# Fitting a minibinder to a sugar phosphotransferase

A histidine sits in a loop of the target, beside a hydrophobic patch of methionine, leucine and isoleucine. The target is a protein-N(Pi)-phosphohistidine–sugar phosphotransferase from Gammaproteobacteria, and a 94-residue minibinder lays two helices across this site.

Target sequence: MLSTLLTEQRISIVDDISNWQDAIHLVCQPLIESGDIQPEYVDAIINSTLELGPYYVLAPMIAMPHARPEQGVNNNALSLLVVRNGVEFHSEDNDPVKILLLLAAKDSNQHIELITSISEFFCSEEDVLEVSKALEKQQIIETIKKF

Starting binder: STLNVKLAAKFFLYAAAYILDRLYARKKPEDVTKEDMDRFKAIALEYLELLTERLKKMYSKKDVKRWLKKKKELIKIVRGFKKTEDVKRAAANF

Predicted complex (target, then binder):
């Protein structure tokens, strides 16, 4: 399930990034290019983060940014960004973030299965660590196949 | 690998808020009825059962026992939701 949506074109790896806003732009970019989200969805995520804080930074190293689907989601899609050296989202307990997983979903009963697969991945400390250290997209693809 | 029960619970609440936003995306918050919230709660509890079944397959009996205790707490939280903001607040504050 997870591996079906996370193709090579939906995975990005960088060593460093300047700030969390740039990380949101970058994780969104493959889905903007494919037409799965509109560019204004980036602004929606950033504005939500400024208003509510970084509530989607759920555990050390990992974040699942999102906004409401009417703010710019066209199709269900995933994008993954690894920032190998981490980026500060100003979470009290969970910074730095090294893995951003953008789940763009309109509405569907299939949300439950996909969210469950994401939960299984994020709860596996070994797989999260391996993905955070990946040098090549293929390493990430191989790691996520079991989810 | 050991189950991080707090993380799994936080993900459940985050996922519940995510589901709610999509289920009633075309309604203003004030237009979400009690019947709408009751339907959402049923979906959230079904998801909690599915998540629980997956965790049982992946983790030790000891870890699952700790999860089942946390699950009881989550059920009470879900049953207490009355308005859409309650769900987002629970996800943010857990």
């Amino acid at each position: 399930m997870l591996s079906t949506l996370l193709t090579e074109q939906r995975i990005s790896i960088v060593d460093d990034i300047s700030n969390w806003q740039d990380a949101i732009h970058l994780v969104c970019q493959p889905l903007i290019e494919s037409g799965d989200i509109q560019p204004e969805y980036v602004d929606a995520i950033i504005n939500s983060t400024l208003e509510l804080g970084p509530y989607y930074v759920l555990a050390p190293m990992i974040a699942m940014p999102h906004a409401r689907p009417e703010q710019g989601v066209n199709n269900n899609a995933l994008s993954l960004l690894v920032v190998r050296n981490g980026v500060e989202f100003h979470s009290e307990d969970n910074d730095p973030v090294k893995i951003l997983l953008l789940l763009a979903a309109k509405d569907s009963n299939q949300h439950i299965e996909l969210i469950t697969s994401i939960s299984e991945f994020f709860c596996s400390e070994e797989d999260v660590l391996e993905v955070s250290k990946a040098l090549e997209k293929q390493q990430i693809i191989e790691t996520i196949k079991k989810f | 690998s050991t189950l991080n029960v707090k993380l799994a619970a936080k993900f459940f609440l985050y996922a519940a808020a995510y589901i709610l936003d999509r289920l009633y995306a075309r309604k203003k918050p004030e237009d979400v009825t009690k019947e709408d919230m009751d339907r959402f709660k049923a979906i959230a509890l079904e998801y909690l059962e599915l998540l629980t079944e997956r965790l049982k397959k992946m983790y030790s009996k000891k870890d699952v026992k700790r999860w089942l205790k946390k699950k009881k707490e989550l059920i009470k939280i879900v049953r207490g939701f009355k308005k859409t903001e309650d769900v987002k607040r629970a996800a943010a504050n857990f």

The binder's first helix covers the target loops around that histidine, His66, while its second follows the target helix from Ile112 to Glu120. Each round makes one change to the parent, the best design so far. All structures are predictions, and every gain or loss in binding is computed from them rather than measured.

## Round 1: alanine 8 to methionine

Changing alanine 8 to methionine leaves the ranking about the same. On the first helix, Ala8 only grazes the target's Cys123, whereas methionine rests against both Cys123 and Ser119. The added contact brings no clear benefit, so alanine stays.

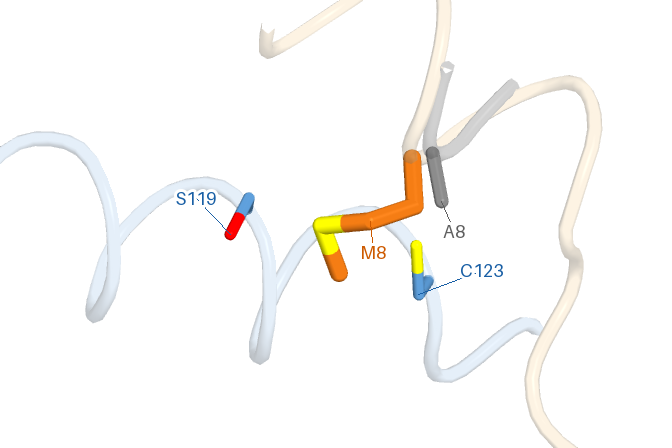
Alanine 8 to methionine near Ser119 and Cys123, with the old side chain gray, the new one orange and target residues blue. Only one of the repeated predictions is pictured each time, with dashes for its possible hydrogen bonds; the text follows the consensus of the predictions, so the two can differ.

## Round 2: phenylalanine 11 to tryptophan

Phenylalanine 11 to tryptophan comes out level with the parent and is not kept. The larger ring still meets the target's Leu58 and Phe122, and trades Ser119 for Met64 and Ile118. Extra aromatic surface seems to be tolerated without being useful.

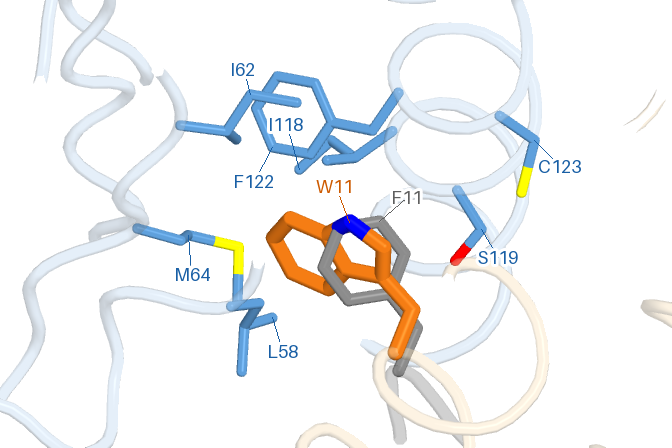
Phenylalanine 11 to tryptophan among target residues Leu58, Met64, Ile118, Ser119 and Phe122.

## Round 3: arginine 54 to lysine

Switching arginine 54 to lysine makes little difference in the prediction, and the parent stands. From the second helix, lysine preserves the salt bridge to the target's Glu120 and the packing against Thr116. Arginine's hydrogen bond to Ser117 disappears, apparently at little cost.

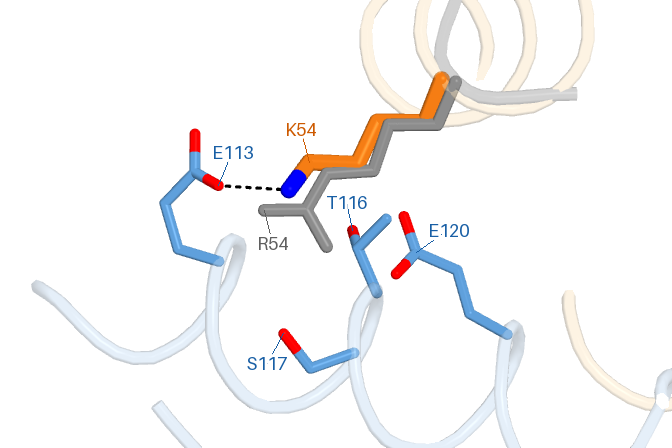
Arginine 54 to lysine beside the target's Thr116, Ser117 and Glu120.

## Round 4: alanine 15 to methionine

Alanine 15 to methionine is predicted to strengthen binding, and this variant becomes the parent. Alanine hardly reaches the target's Ile115, but methionine extends from the first helix to both Ile115 and Met64. Its long, flexible, nonpolar chain probably fills space over the hydrophobic patch.

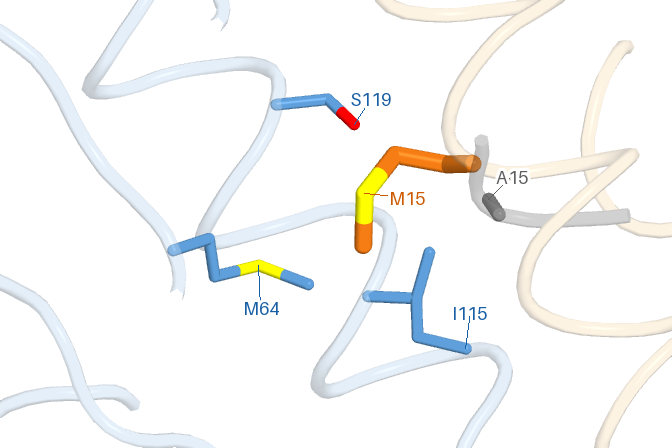
Alanine 15 to methionine with target residues Met64, Ile115 and Ser119.

## Round 5: arginine 54 to asparagine

With arginine 54 changed to asparagine, the design ranks lower and is dropped. The salt bridge to the target's Glu120 becomes a hydrogen bond, and contact with Ser117 is lost. The short amide may fit this spot poorly, though the contacts do not establish which difference matters.

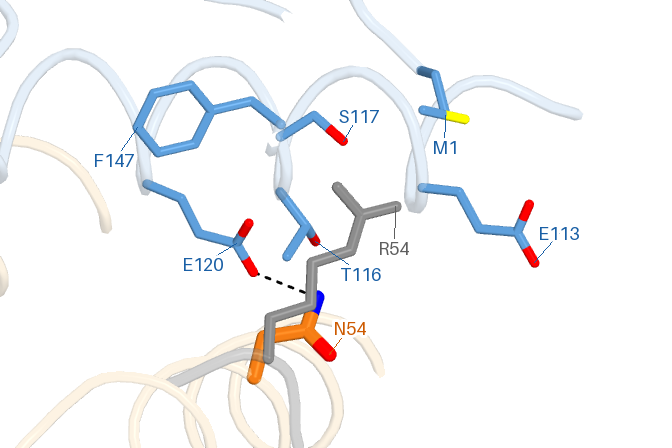
Arginine 54 to asparagine facing the target's Thr116, Ser117 and Glu120.

## Round 6: methionine 15 to isoleucine

Methionine 15 to isoleucine underperforms in silico, so methionine remains. Isoleucine holds on to the target's Ile115 but loses Met64. Both side chains are hydrophobic, which suggests that the shorter, branched one lacks the necessary reach.

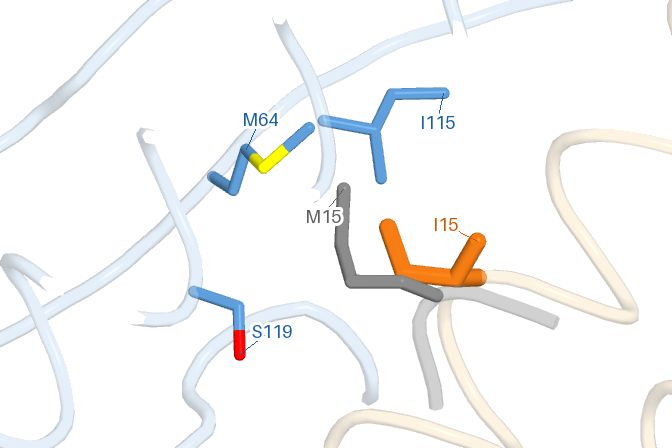
Methionine 15 to isoleucine near the target's Met64, Ile115 and Ser119.

## Round 7: leucine 51 to glutamine

Changing leucine 51 to glutamine is predicted to weaken binding and is not carried forward. Leucine, on the second helix, lies against the target's Thr116, while glutamine only brushes Ser119. The binder shifts, and its Met15 loses the target's Met64. A nonpolar residue here may help seat both helices.

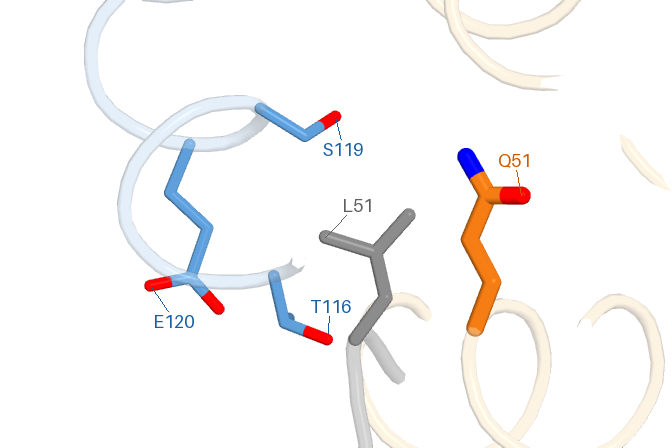
Leucine 51 to glutamine with target residues Thr116, Ser119 and Glu120.

## Round 8: tyrosine 47 to arginine

Tyrosine 47 to arginine comes out far behind in the prediction. In the parent, which stays, this second-helix ring covers the target's Ile112, Ile115 and Thr116 and hydrogen-bonds to Ser119. The arginine variant cannot be placed reliably, so its contacts are unknown. Putting a charge against the isoleucines is a plausible cause.

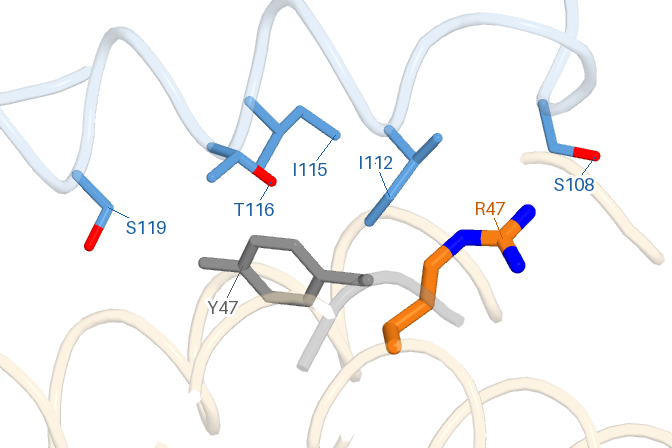
Tyrosine 47 to arginine near the target's Ile112, Ile115, Thr116 and Ser119.

## Round 9: leucine 50 to alanine

The ranking holds steady when leucine 50 changes to alanine, and the parent is retained. Leucine contacts the target's Ile112, Glu113 and Thr116, whereas alanine just skims Ile112 and Thr116. This piece of second-helix packing appears dispensable.

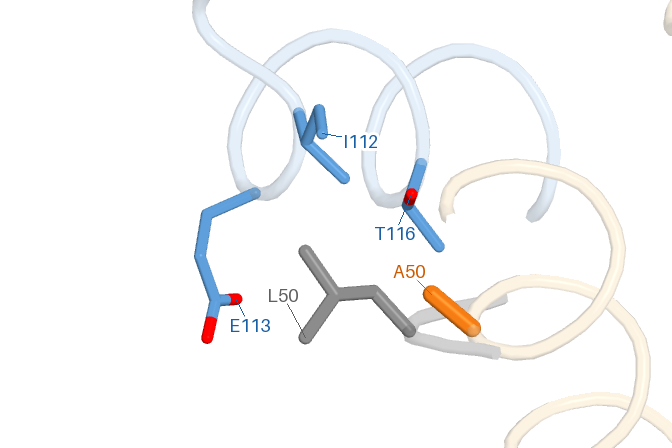
Leucine 50 to alanine beside target residues Ile112, Glu113 and Thr116.

## Round 10: arginine 22 to glutamine

Arginine 22 to glutamine outperforms the parent in silico and is carried forward. Both residues, late in the first helix, lean on the target's Pro69, but glutamine lacks arginine's hydrogen bond to the Ala67 backbone in this model. Elsewhere, binder Leu7 gains target Glu125 and binder Phe11 gains target Ala59. Removing a positive charge near the target's Arg68 might help, but the local contacts do not explain the gain.

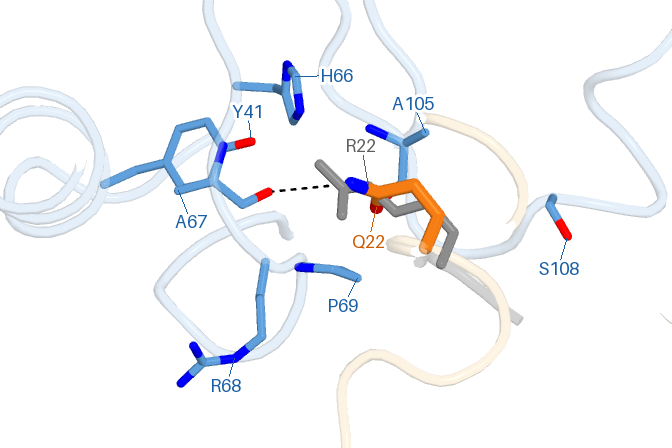
Arginine 22 to glutamine by the target's Ala67, Arg68 and Pro69.

## Round 11: arginine 54 to tyrosine

Changing arginine 54 to tyrosine lowers the rank, so arginine stays. The ring touches the target's Glu120 but gives up the salt bridge, along with the Thr116 and Ser117 contacts. Packing alone seems a poor substitute for a polar interaction with this carboxylate.

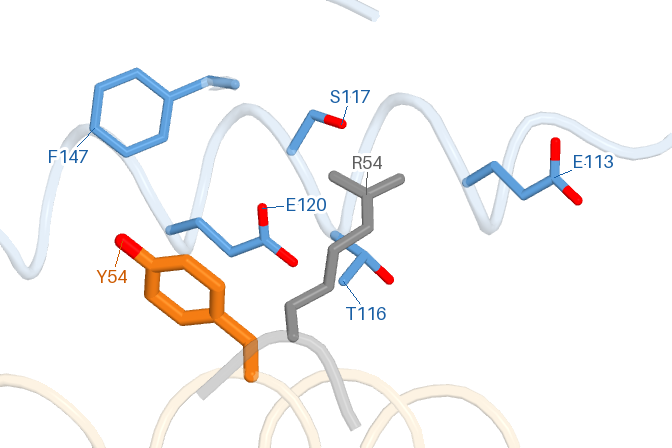
Arginine 54 to tyrosine with the target's Thr116, Ser117 and Glu120.

## Round 12: leucine 51 to alanine

Leucine 51 to alanine ranks far lower and is discarded. Contact with the target's Thr116 almost vanishes, and binder Tyr18 loses target Met64. Together with the glutamine result, this suggests that leucine's nonpolar bulk supports more of the interface than it directly touches.

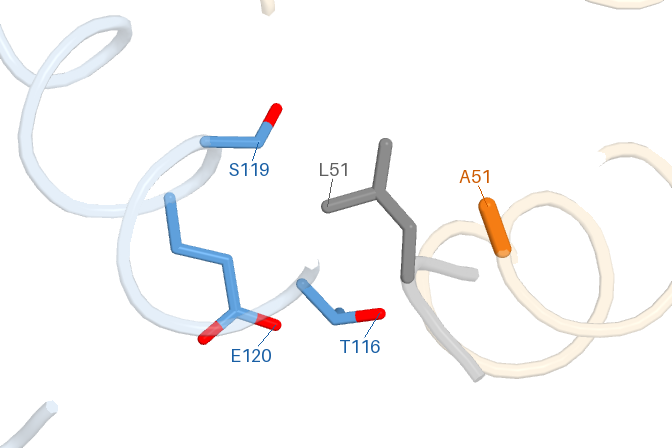
Leucine 51 to alanine near target residues Thr116, Ser119 and Glu120.

## Round 13: phenylalanine 11 to isoleucine

Phenylalanine 11 to isoleucine comes out far ahead in the prediction, giving a new parent. Isoleucine keeps the target's Phe122 and Cys123, leaves the loop residues Leu58 and Ala59, and picks up Ser119. Binder Met15 now reaches target Ile118 as well. The compact side chain may let the first helix settle more snugly against the target helix than either ring does.

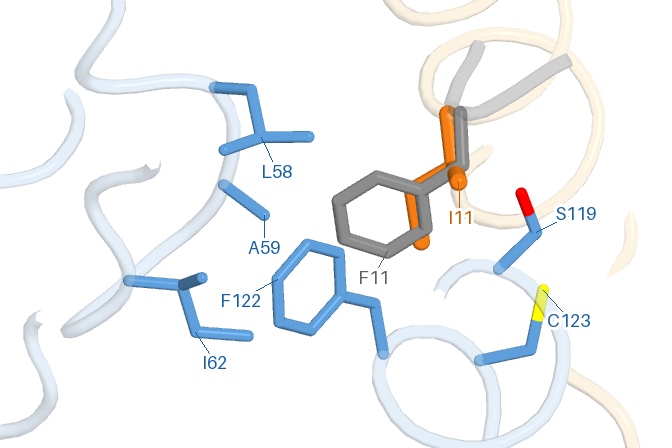
Phenylalanine 11 to isoleucine among the target's Leu58, Ala59, Ser119, Phe122 and Cys123.

## Round 14: serine 1 to histidine

Serine 1 to histidine leaves predicted binding essentially unchanged and is not adopted. At the binder's tip, serine is only just in range of the target's Glu126. Histidine also approaches Ser124, Asp127 and Lys146, probably too loosely to matter.

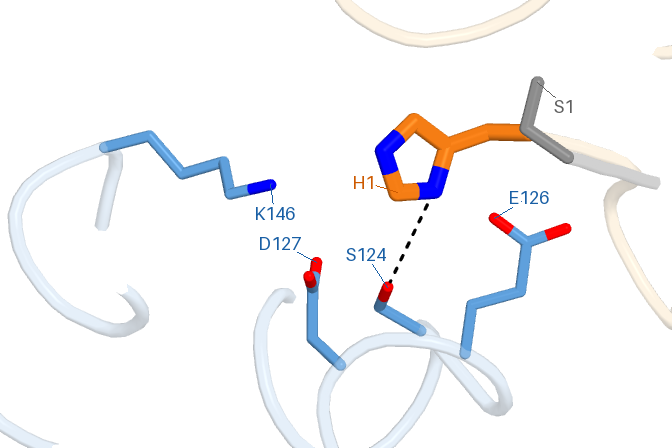
Serine 1 to histidine near target residues Ser124, Glu126, Asp127 and Lys146.

## Round 15: tyrosine 18 to phenylalanine

Changing tyrosine 18 to phenylalanine produces a near tie, and tyrosine stays. Either ring, projecting from the first helix, nestles against the target's Met64, His66, Leu103 and Ile115. The hydroxyl therefore seems to add little in this parent.

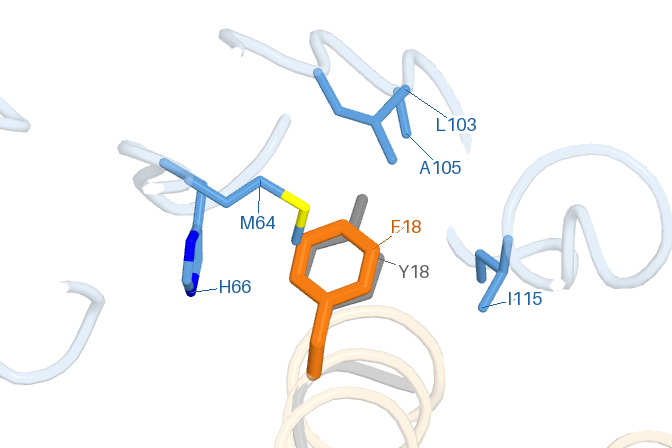
Tyrosine 18 to phenylalanine with the target's Met64, His66, Leu103 and Ile115.

## Round 16: arginine 54 to serine

Arginine 54 to serine ranks alongside the parent, which is kept. Serine loses the target's Thr116 and Ser117 but hydrogen-bonds to Glu120, so the salt bridge appears optional. Asparagine also bonds to Glu120 yet ranks lower against an earlier parent, a difference the contacts leave unexplained.

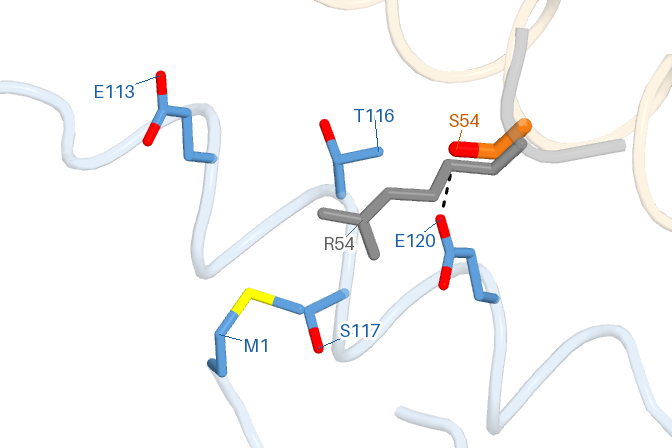
Arginine 54 to serine beside target residues Thr116, Ser117 and Glu120.

## Round 17: alanine 8 to phenylalanine

Alanine 8 to phenylalanine is predicted to weaken binding sharply, so alanine remains. Where alanine only grazes the target's Cys123, the ring presses on Cys123 and Glu120, and binder Tyr47 and Leu51 both lose their packing against target Ser119. A rigid ring may disturb the second helix where flexible methionine can adapt.

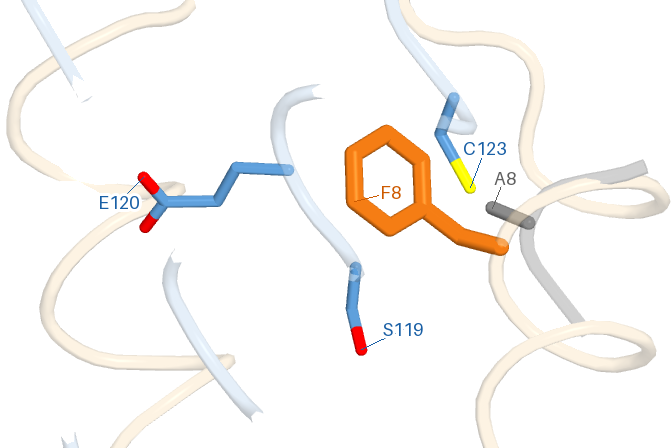
Alanine 8 to phenylalanine near the target's Ser119, Glu120 and Cys123.

## The final design

The best design comes from round 13 and ranks far higher than the start. It carries alanine 15 to methionine, arginine 22 to glutamine and phenylalanine 11 to isoleucine. Its interface is predicted with confidence, and in this model binder Gln22 does hydrogen-bond to the target's Ala67 backbone.

Final binder: STLNVKLAAKIFLYMAAYILDQLYARKKPEDVTKEDMDRFKAIALEYLELLTERLKKMYSKKDVKRWLKKKKELIKIVRGFKKTEDVKRAAANF

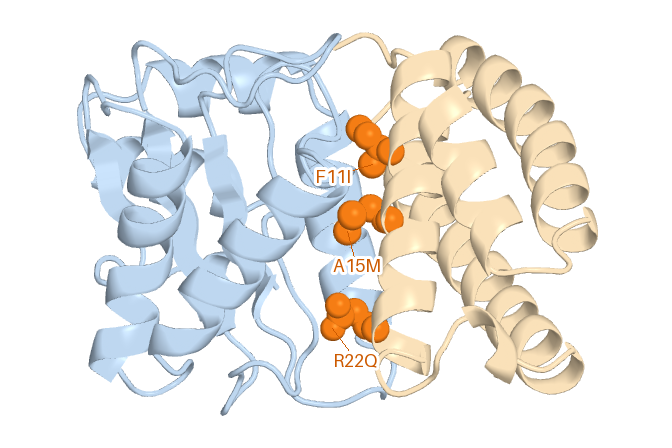
The final complex, with the target pale blue, the binder pale orange and side chains that differ from the start as orange spheres.

## What this target wants

On the binder's first helix, the predictions favor hydrophobic side chains matched to the available space. That means compact isoleucine at 11 against the target's Phe122 and Cys123, long methionine at 15 spanning Met64 and Ile115, and either tyrosine or phenylalanine at 18 beside His66. Neutral glutamine is preferred to arginine at 22.

On the second helix, they favor keeping Tyr47 and Leu51 over the target's Ile115 to Ser119 stretch. Position 54 accepts arginine, lysine or serine as a polar partner for the target's Glu120, while binder positions 1 and 50 appear forgiving.

The predictions argue against phenylalanine at 8, isoleucine or alanine at 15, arginine at 47, a small or polar residue at 51, and asparagine or tyrosine at 54.